# A nanobody against a DUF2188 domain from Marinicauda pacifica

The target is a DUF2188 domain-containing protein from Marinicauda pacifica, possibly just one domain of the full protein.

Target sequence: MAQATARFVSPREDGSWDNKAANASRASSVHETQADAVEAAKTTLRNQGGGELSIQASNGQVREKVSVPGKQHARVLNQ

Its site comprises strand residues R12, G15, S16, S29, V30 and H31, loop residues E13, D14 and E32, and D36 in a helix. The surface is polar and rich in acids, with V30 offering a small hydrophobic foothold.

The binder is a nanobody, numbered sequentially along its chain rather than by an antibody convention.

Starting sequence: QVQLVETGGGLVQAGGSLRLSCAASGSISNILIIGWFRQAPGKEREFVATISWRSGRTYYADSVKGRFTISRDNGKNMVYLQMHSLKPEDTAIYYCAAKAYISGSYYYVQDYWGQGTQVTVSS

Predicted structure:
Amino acid sequence: MAQATARFVSPREDGSWDNKAANASRASSVHETQADAVEAAKTTLRNQGGGELSIQASNGQVREKVSVPGKQHARVLNQ
Amino acid sequence: QVQLVETGGGLVQAGGSLRLSCAASGSISNILIIGWFRQAPGKEREFVATISWRSGRTYYADSVKGRFTISRDNGKNMVYLQMHSLKPEDTAIYYCAAKAYISGSYYYVQDYWGQGTQVTVSS
Repeated sequence: MAQATARFVSPREDGSWDNKAANASRASSVHETQADAVEAAKTTLRNQGGGELSIQASNGQVREKVSVPGKQHARVLNQ
Repeated sequence: QVQLVETGGGLVQAGGSLRLSCAASGSISNILIIGWFRQAPGKEREFVATISWRSGRTYYADSVKGRFTISRDNGKNMVYLQMHSLKPEDTAIYYCAAKAYISGSYYYVQDYWGQGTQVTVSS
């Protein structure tokens, strides 16, 4: 059972990149580059109290997973 | 709003070449990616090739790699699809399509389509 928020950065066939929730059929935002989508996904996760970001390569394989702390959690960690 | 107009379609023998052109106008600064899709009779519309507006990075369907080349003309808002080694299965209506941001926000996009240009490859 997944209690943490999970997001994916996924390529589309046309070369654009989605920032989407793991169980969503529709992207939260669409970007020209993987990097832009990653930054959007991190921002979303921070605002939602943190979670896991899975970053797909152009071939669709997950190449990286990043744990993103929430805004309040991130402040404590940066003390 | 983005308007797209295709030209360059026609009849060509198998093994031949053809170049399609797409003129983009309107709110073109909002375009994030632009390119070509095609639809053969009785089939669903399928991706052919796109080019990223800012970076110029290109993307191709496997069925056209090595045979088709997409490019942009700097300063003229023109996108080209150069097609080589054409096959009868390339016969389709070719549509220029663009994905562009709405209201200056990259969160929301809309797709824009041209009217299409017919490409017919005879054996």

Every structure and outcome here is a computed prediction, with no experiment behind it.

At the outset, the binder's F47, T50 and Y59 lie along the target's E13 to G15, and its R54 forms salt bridges with the target's E32 and D36. From CDR3, K99 pairs with the target's D14, close to the like-charged R12, while Y101, Y106, Y107 and V109 meet the target's S29 to H31. Each step makes a pair of substitutions in the current lead, initially this starting design.

## CDR1 and its neighbours near the target's E32

If the binder undergoes L32N and Y101H, its complex with the target is predicted to form less readily. The binder's L32 rests against the target's H31 and E32, and its Y101 hydrogen-bonds to the backbone of the target's V30. The variant has no reliable placement. Histidine may be too short to replace the tyrosine hydroxyl, but the effects cannot be separated, and the starting design stays.

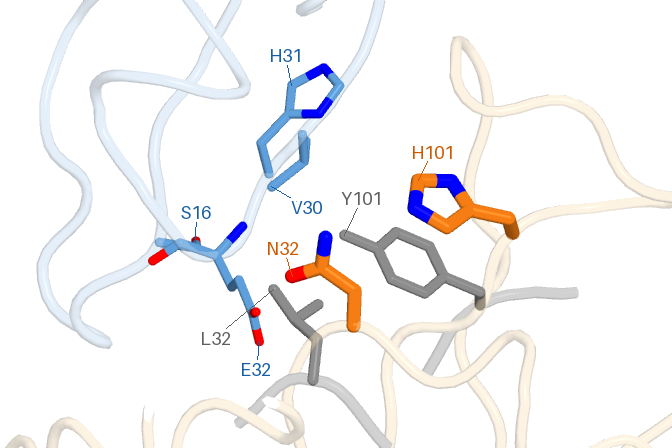
L32N and Y101H beside the target's S16, V30, H31 and E32, with old side chains in gray, new ones in orange and target residues in blue. Only one of the repeated predictions is pictured each time, with dashes for its possible hydrogen bonds; the text goes by what most predictions agree on, which may be fewer bonds.

If L32Y and W53I are made, binding is likely to be poorer. The binder's W53 only grazes the target's E32, so it has little direct contact to lose, whereas tyrosine adds bulk where leucine already meets the target's H31 and E32. Crowding is plausible, though the model is too uncertain to show it. Neither substitution is kept.

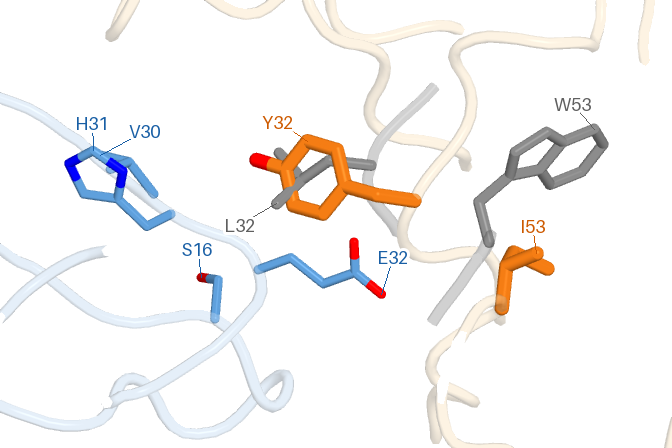
L32Y and W53I, shown with the target's S16, V30, H31 and E32.

The next step models L32A with T50S, and the pair appears to enhance binding greatly. The binder's A32 still touches the target's E32 but leaves H31, while S50 keeps threonine's packing and hydrogen bond to the backbone of the target's D14.

The whole pose shifts. The binder's I33 moves from the target's G15 to S16, and K99 gains packing against the target's S16 and V30, while S52 and the backbone of S55 let go of the target's E32. Smaller side chains may let the nanobody settle differently, although neither can take sole credit. This becomes the current lead.

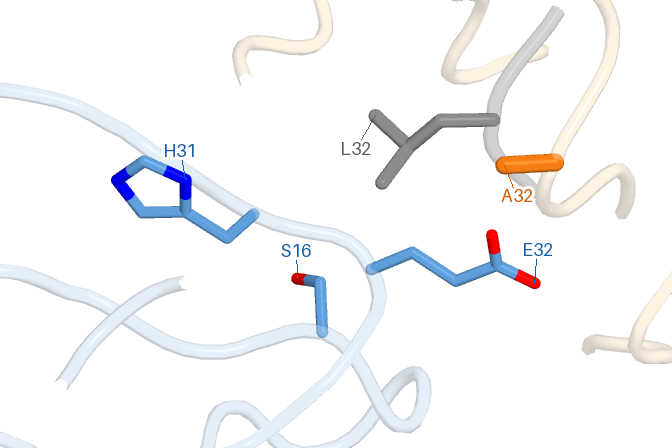
L32A next to the target's S16, H31 and E32.

## CDR2 and CDR3 along the target's strands

Under the Y59L and Y107H variant, the predicted interaction is strongly disfavoured. In the current lead, the binder's Y59 covers the target's D14 and G15, while Y107 hydrogen-bonds through its backbone to the target's H31 and packs against E39 and A40. Leucine keeps only the D14 contact, and histidine only the backbone bond. The binder's I33 picks up the target's E32, but that apparently cannot offset the lost packing, and the pair is dropped.

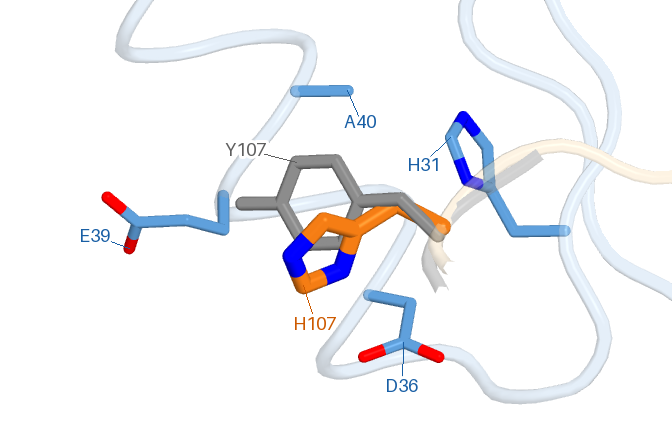
Y107H with the target's H31, D36, E39 and A40.

I'd expect Y59N with Y108H to be a heavy loser for binding. The binder's Y59 again gives up its ring, as does Y108, which lies against the target's S29 and H31, in exchange for a smaller one. No dependable complex emerges, so the lead stands. Glycine leaves the target's backbone exposed at G15, and a flat ring probably covers it better than a short amide can.

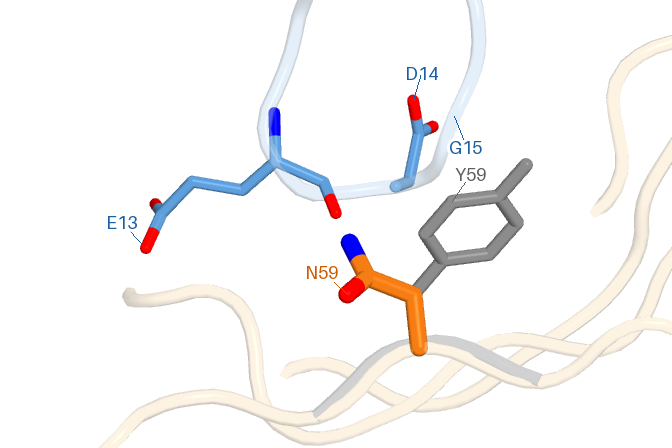
Y59N near the target's E13, D14 and G15, with the variant laid onto the earlier design's pose.

Owing to A32L and V109A, the modelled complex weakens sharply. The binder's A32 touches the target's E32, and V109 both packs on the target's V30 and H31 and shares a backbone-to-backbone hydrogen bond with V30. The variant cannot be placed with confidence and is discarded. Alanine could still make that bond but offers less hydrophobic surface, and the restored leucine may not suit the shifted pose.

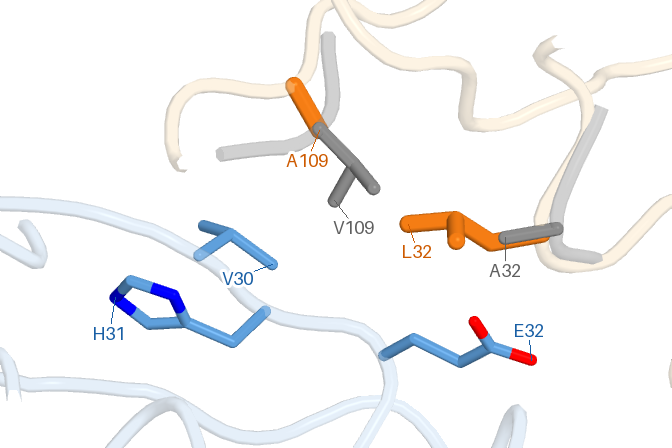
V109A and A32L against the target's V30, H31 and E32, with the variant overlaid on the earlier design's pose.

If the binder takes Y59S and Y107N, the complex is expected to form far less readily. Small polar groups replace the rings that cover the target's D14 and G15 on one side and E39 and A40 on the other. The pose becomes uncertain, consistent with too much lost packing, and the lead is unchanged.

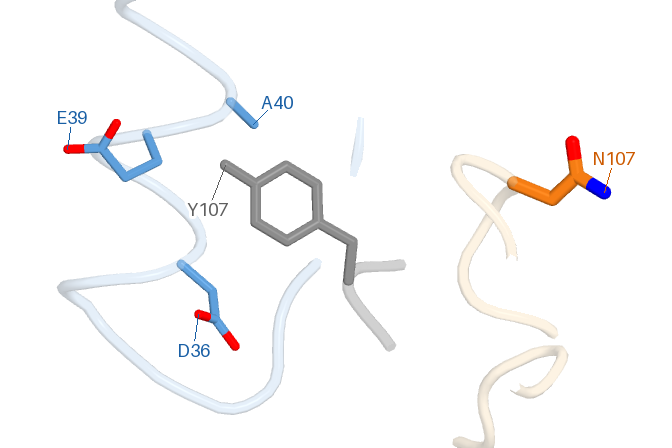
Y107N by the target's D36, E39 and A40, with the variant placed on the earlier design's pose.

If K99I and Y106W are made, binding is likely to be much poorer. The binder's Y106 merely brushes the target's D36, but K99 forms a salt bridge with the target's D14 and packs on S16 and V30. Isoleucine would remove the repulsion from the target's R12 and the salt bridge with it. I suspect that is a bad trade, though the tryptophan may contribute and there is no trustworthy pose to inspect. Both are set aside.

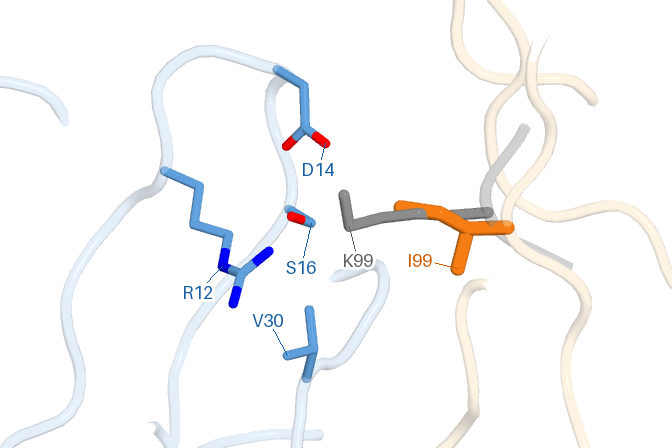
K99I among the target's R12, D14, S16 and V30.

## The acidic edge from E32 into the helix

Modelling Y101V with Y107F suggests severely impaired binding. The binder's Y101 now packs on and hydrogen-bonds to the target's E32, whereas valine makes no lasting contact. F107 loses the backbone bond and the packing on the target's E39 and A40, only skimming H31 and D36. The binder's V109 also slips off the target's H31, so the loop seems to loosen as a whole. The lead stays.

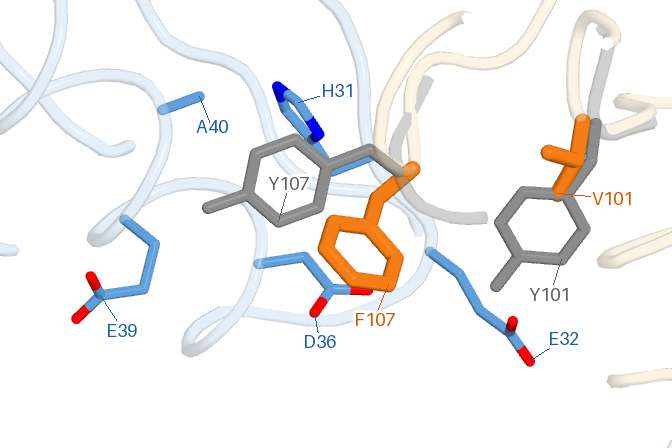
Y107F and Y101V with the target's H31, E32, D36, E39 and A40.

Under Y101F and Y107I, the predicted interaction is essentially unaffected. The binder's F101 loses the hydrogen bond but still packs on the target's E32. I107 keeps the backbone bond to the target's H31 and rests on D36 and E39, while Y108 gains contact with the target's A40. Taken with the previous step, this suggests that the ring at 101 matters more than its hydroxyl, and that 107 need not be aromatic. With no gain, the lead is retained.

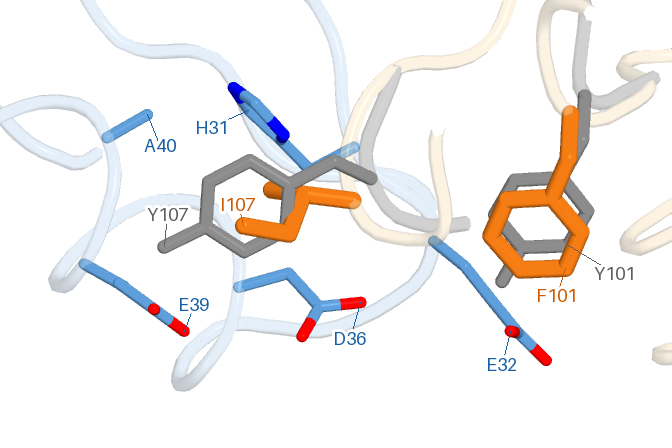
Y107I and Y101F with the target's H31, E32, D36, E39 and A40.

I'd call S52K with Y107K a predicted winner for binding. The binder's S52 has no persistent contact, but lysine reaches far enough to hydrogen-bond to the backbones of the target's G15 and E32 and pack on G15. K107 keeps its backbone bond to the target's H31 while giving up the packing on E39 and A40, and the binder's Y108 comes away from H31. The new contacts point to K52, although both positive charges should suit this acidic surface. The pair goes forward in the current lead.

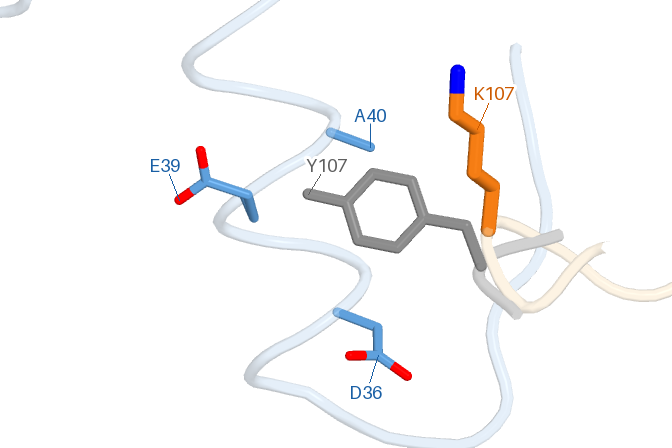
Y107K facing the target's D36, E39 and A40.

## Around the target's D14 and V30

With S50Y and V109I, the complex is predicted to weaken greatly. The binder's S50 sits against the target's D14 and bonds to its backbone, leaving perhaps little room for a ring. Isoleucine adds just one carbon where V109 meets the target's V30 and H31. The model cannot settle on a pose, so crowding at either site is conjecture, and neither substitution is kept.

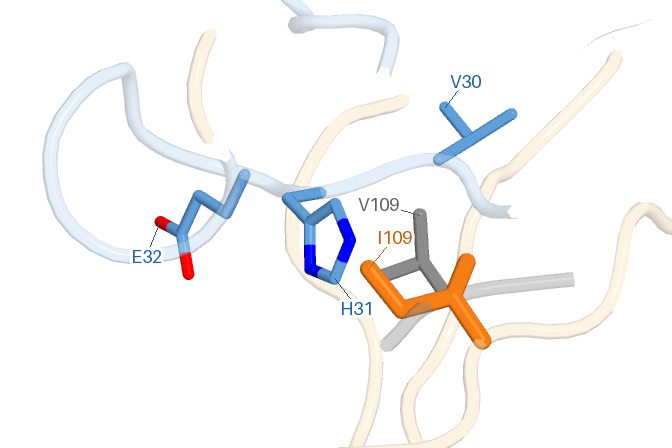
V109I at the target's V30, H31 and E32, with the variant superposed on the earlier design's pose.

If the binder undergoes R54E and Y59Q, the computed complex forms much less readily. The binder's R54 no longer holds a steady contact, but glutamate reverses its charge near an acidic target. Glutamine again removes the ring over the target's D14 and G15. Either could explain why no convincing pose appears, and the lead holds.

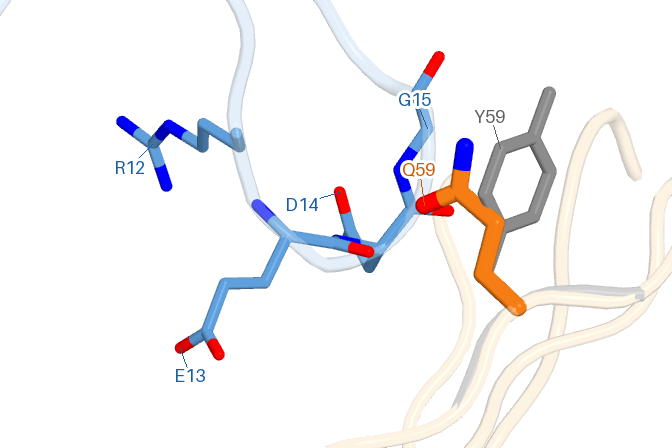
Y59Q near the target's R12, E13, D14 and G15, with the variant laid onto the earlier design's pose.

If Y106P and Y108S are made, binding is likely to be better. Binder position 106 has no stable contact before or after, and 108 only skims the target's S29, V30 and H31 either way. Between them, the binder's K107 gains packing on the target's D36. The contacts explain little of the improvement, though proline may help preorganise the loop. This is now the current lead.

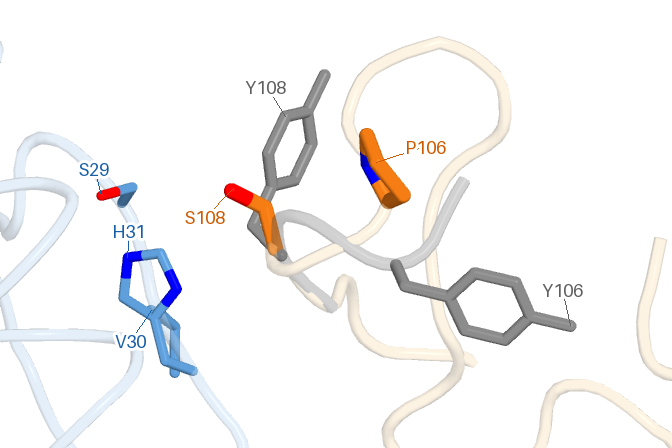
Y108S and Y106P alongside the target's S29, V30 and H31.

## CDR3 and CDR2 on either side of E32

When K107H and V109Y are modelled, they appear to impair binding badly. The binder's H107 loses the backbone bond to the target's H31 and the packing on D36, leaving only glancing contacts. Y109 still packs on the target's V30 and H31 and reaches E32, bonding to its backbone, but the main-chain bond with V30 disappears. The binder's Y101 also loses its packing on the target's E32. The larger ring may push the loop off the strand, and the pair is dropped.

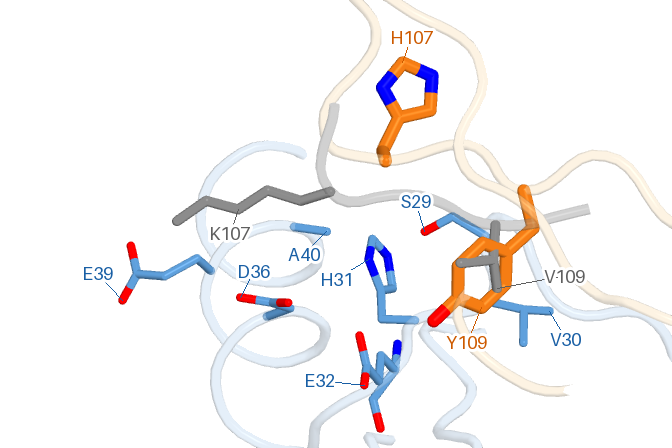
V109Y and K107H with the target's S29 to E32, D36, E39 and A40.

Under the K52R and R54H variant, interaction is predicted to be strongly disfavoured. Arginine keeps the charge of the binder's K52 but none of its contacts with the target's G15 and E32. H54 loses even the light touch R54 has on the target's E32. Lysine's compact ammonium group may fit between the backbone segments better than a broad guanidinium, though the histidine could share the blame. The lead is unchanged.

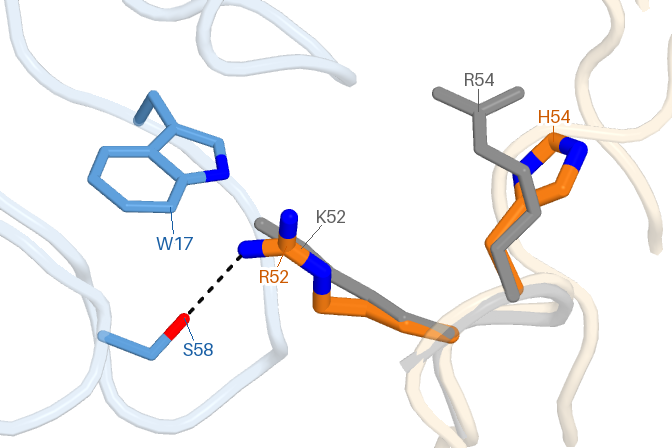
K52R and R54H with the target's W17 and S58, the old binder being laid onto the new pose.

## What this target wants

The best design carries L32A, T50S, S52K, Y106P, Y107K and Y108S. It is predicted to bind far better than the start, with a confidently modelled interface.

Final sequence: QVQLVETGGGLVQAGGSLRLSCAASGSISNIAIIGWFRQAPGKEREFVASIKWRSGRTYYADSVKGRFTISRDNGKNMVYLQMHSLKPEDTAIYYCAAKAYISGSPKSVQDYWGQGTQVTVSS

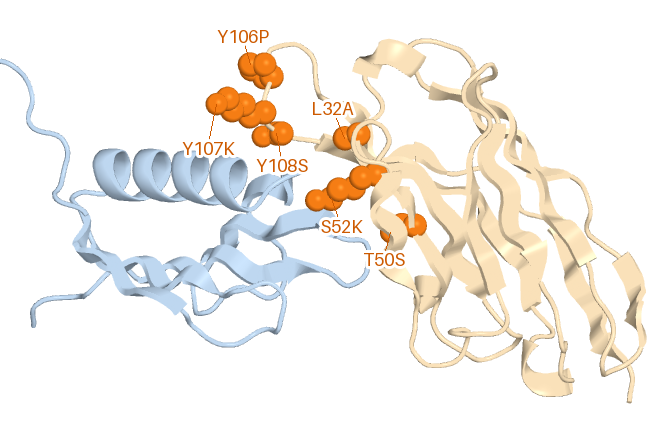
The whole final complex, with the target in pale blue, the binder in pale orange and side chains that differ from the start as orange spheres.

Because substitutions come in pairs, preferences at single positions are inferences. Around the target's E13 to S16, the predictions favor a small hydroxyl side chain at binder position 50, lysine at 52 to reach the target's backbone, tyrosine at 59 over G15, and lysine at 99 to pair with D14. The binder's I33 and F47 add packing but are never varied.

Along the target's V30 to D36, they favor alanine at binder position 32, a tyrosine or phenylalanine ring at 101, and valine at 109. The backbones of binder residues 107 and 109 should stay bonded to the target's H31 and V30, respectively. Lysine suits 107, and the neighbouring 106 and 108 do well as proline and serine.

The predictions argue against adding bulk at binder positions 32 or 50, resizing V109, removing the ring at 59, or replacing the lysines at 52 and 99, even when the charge is conserved at 52.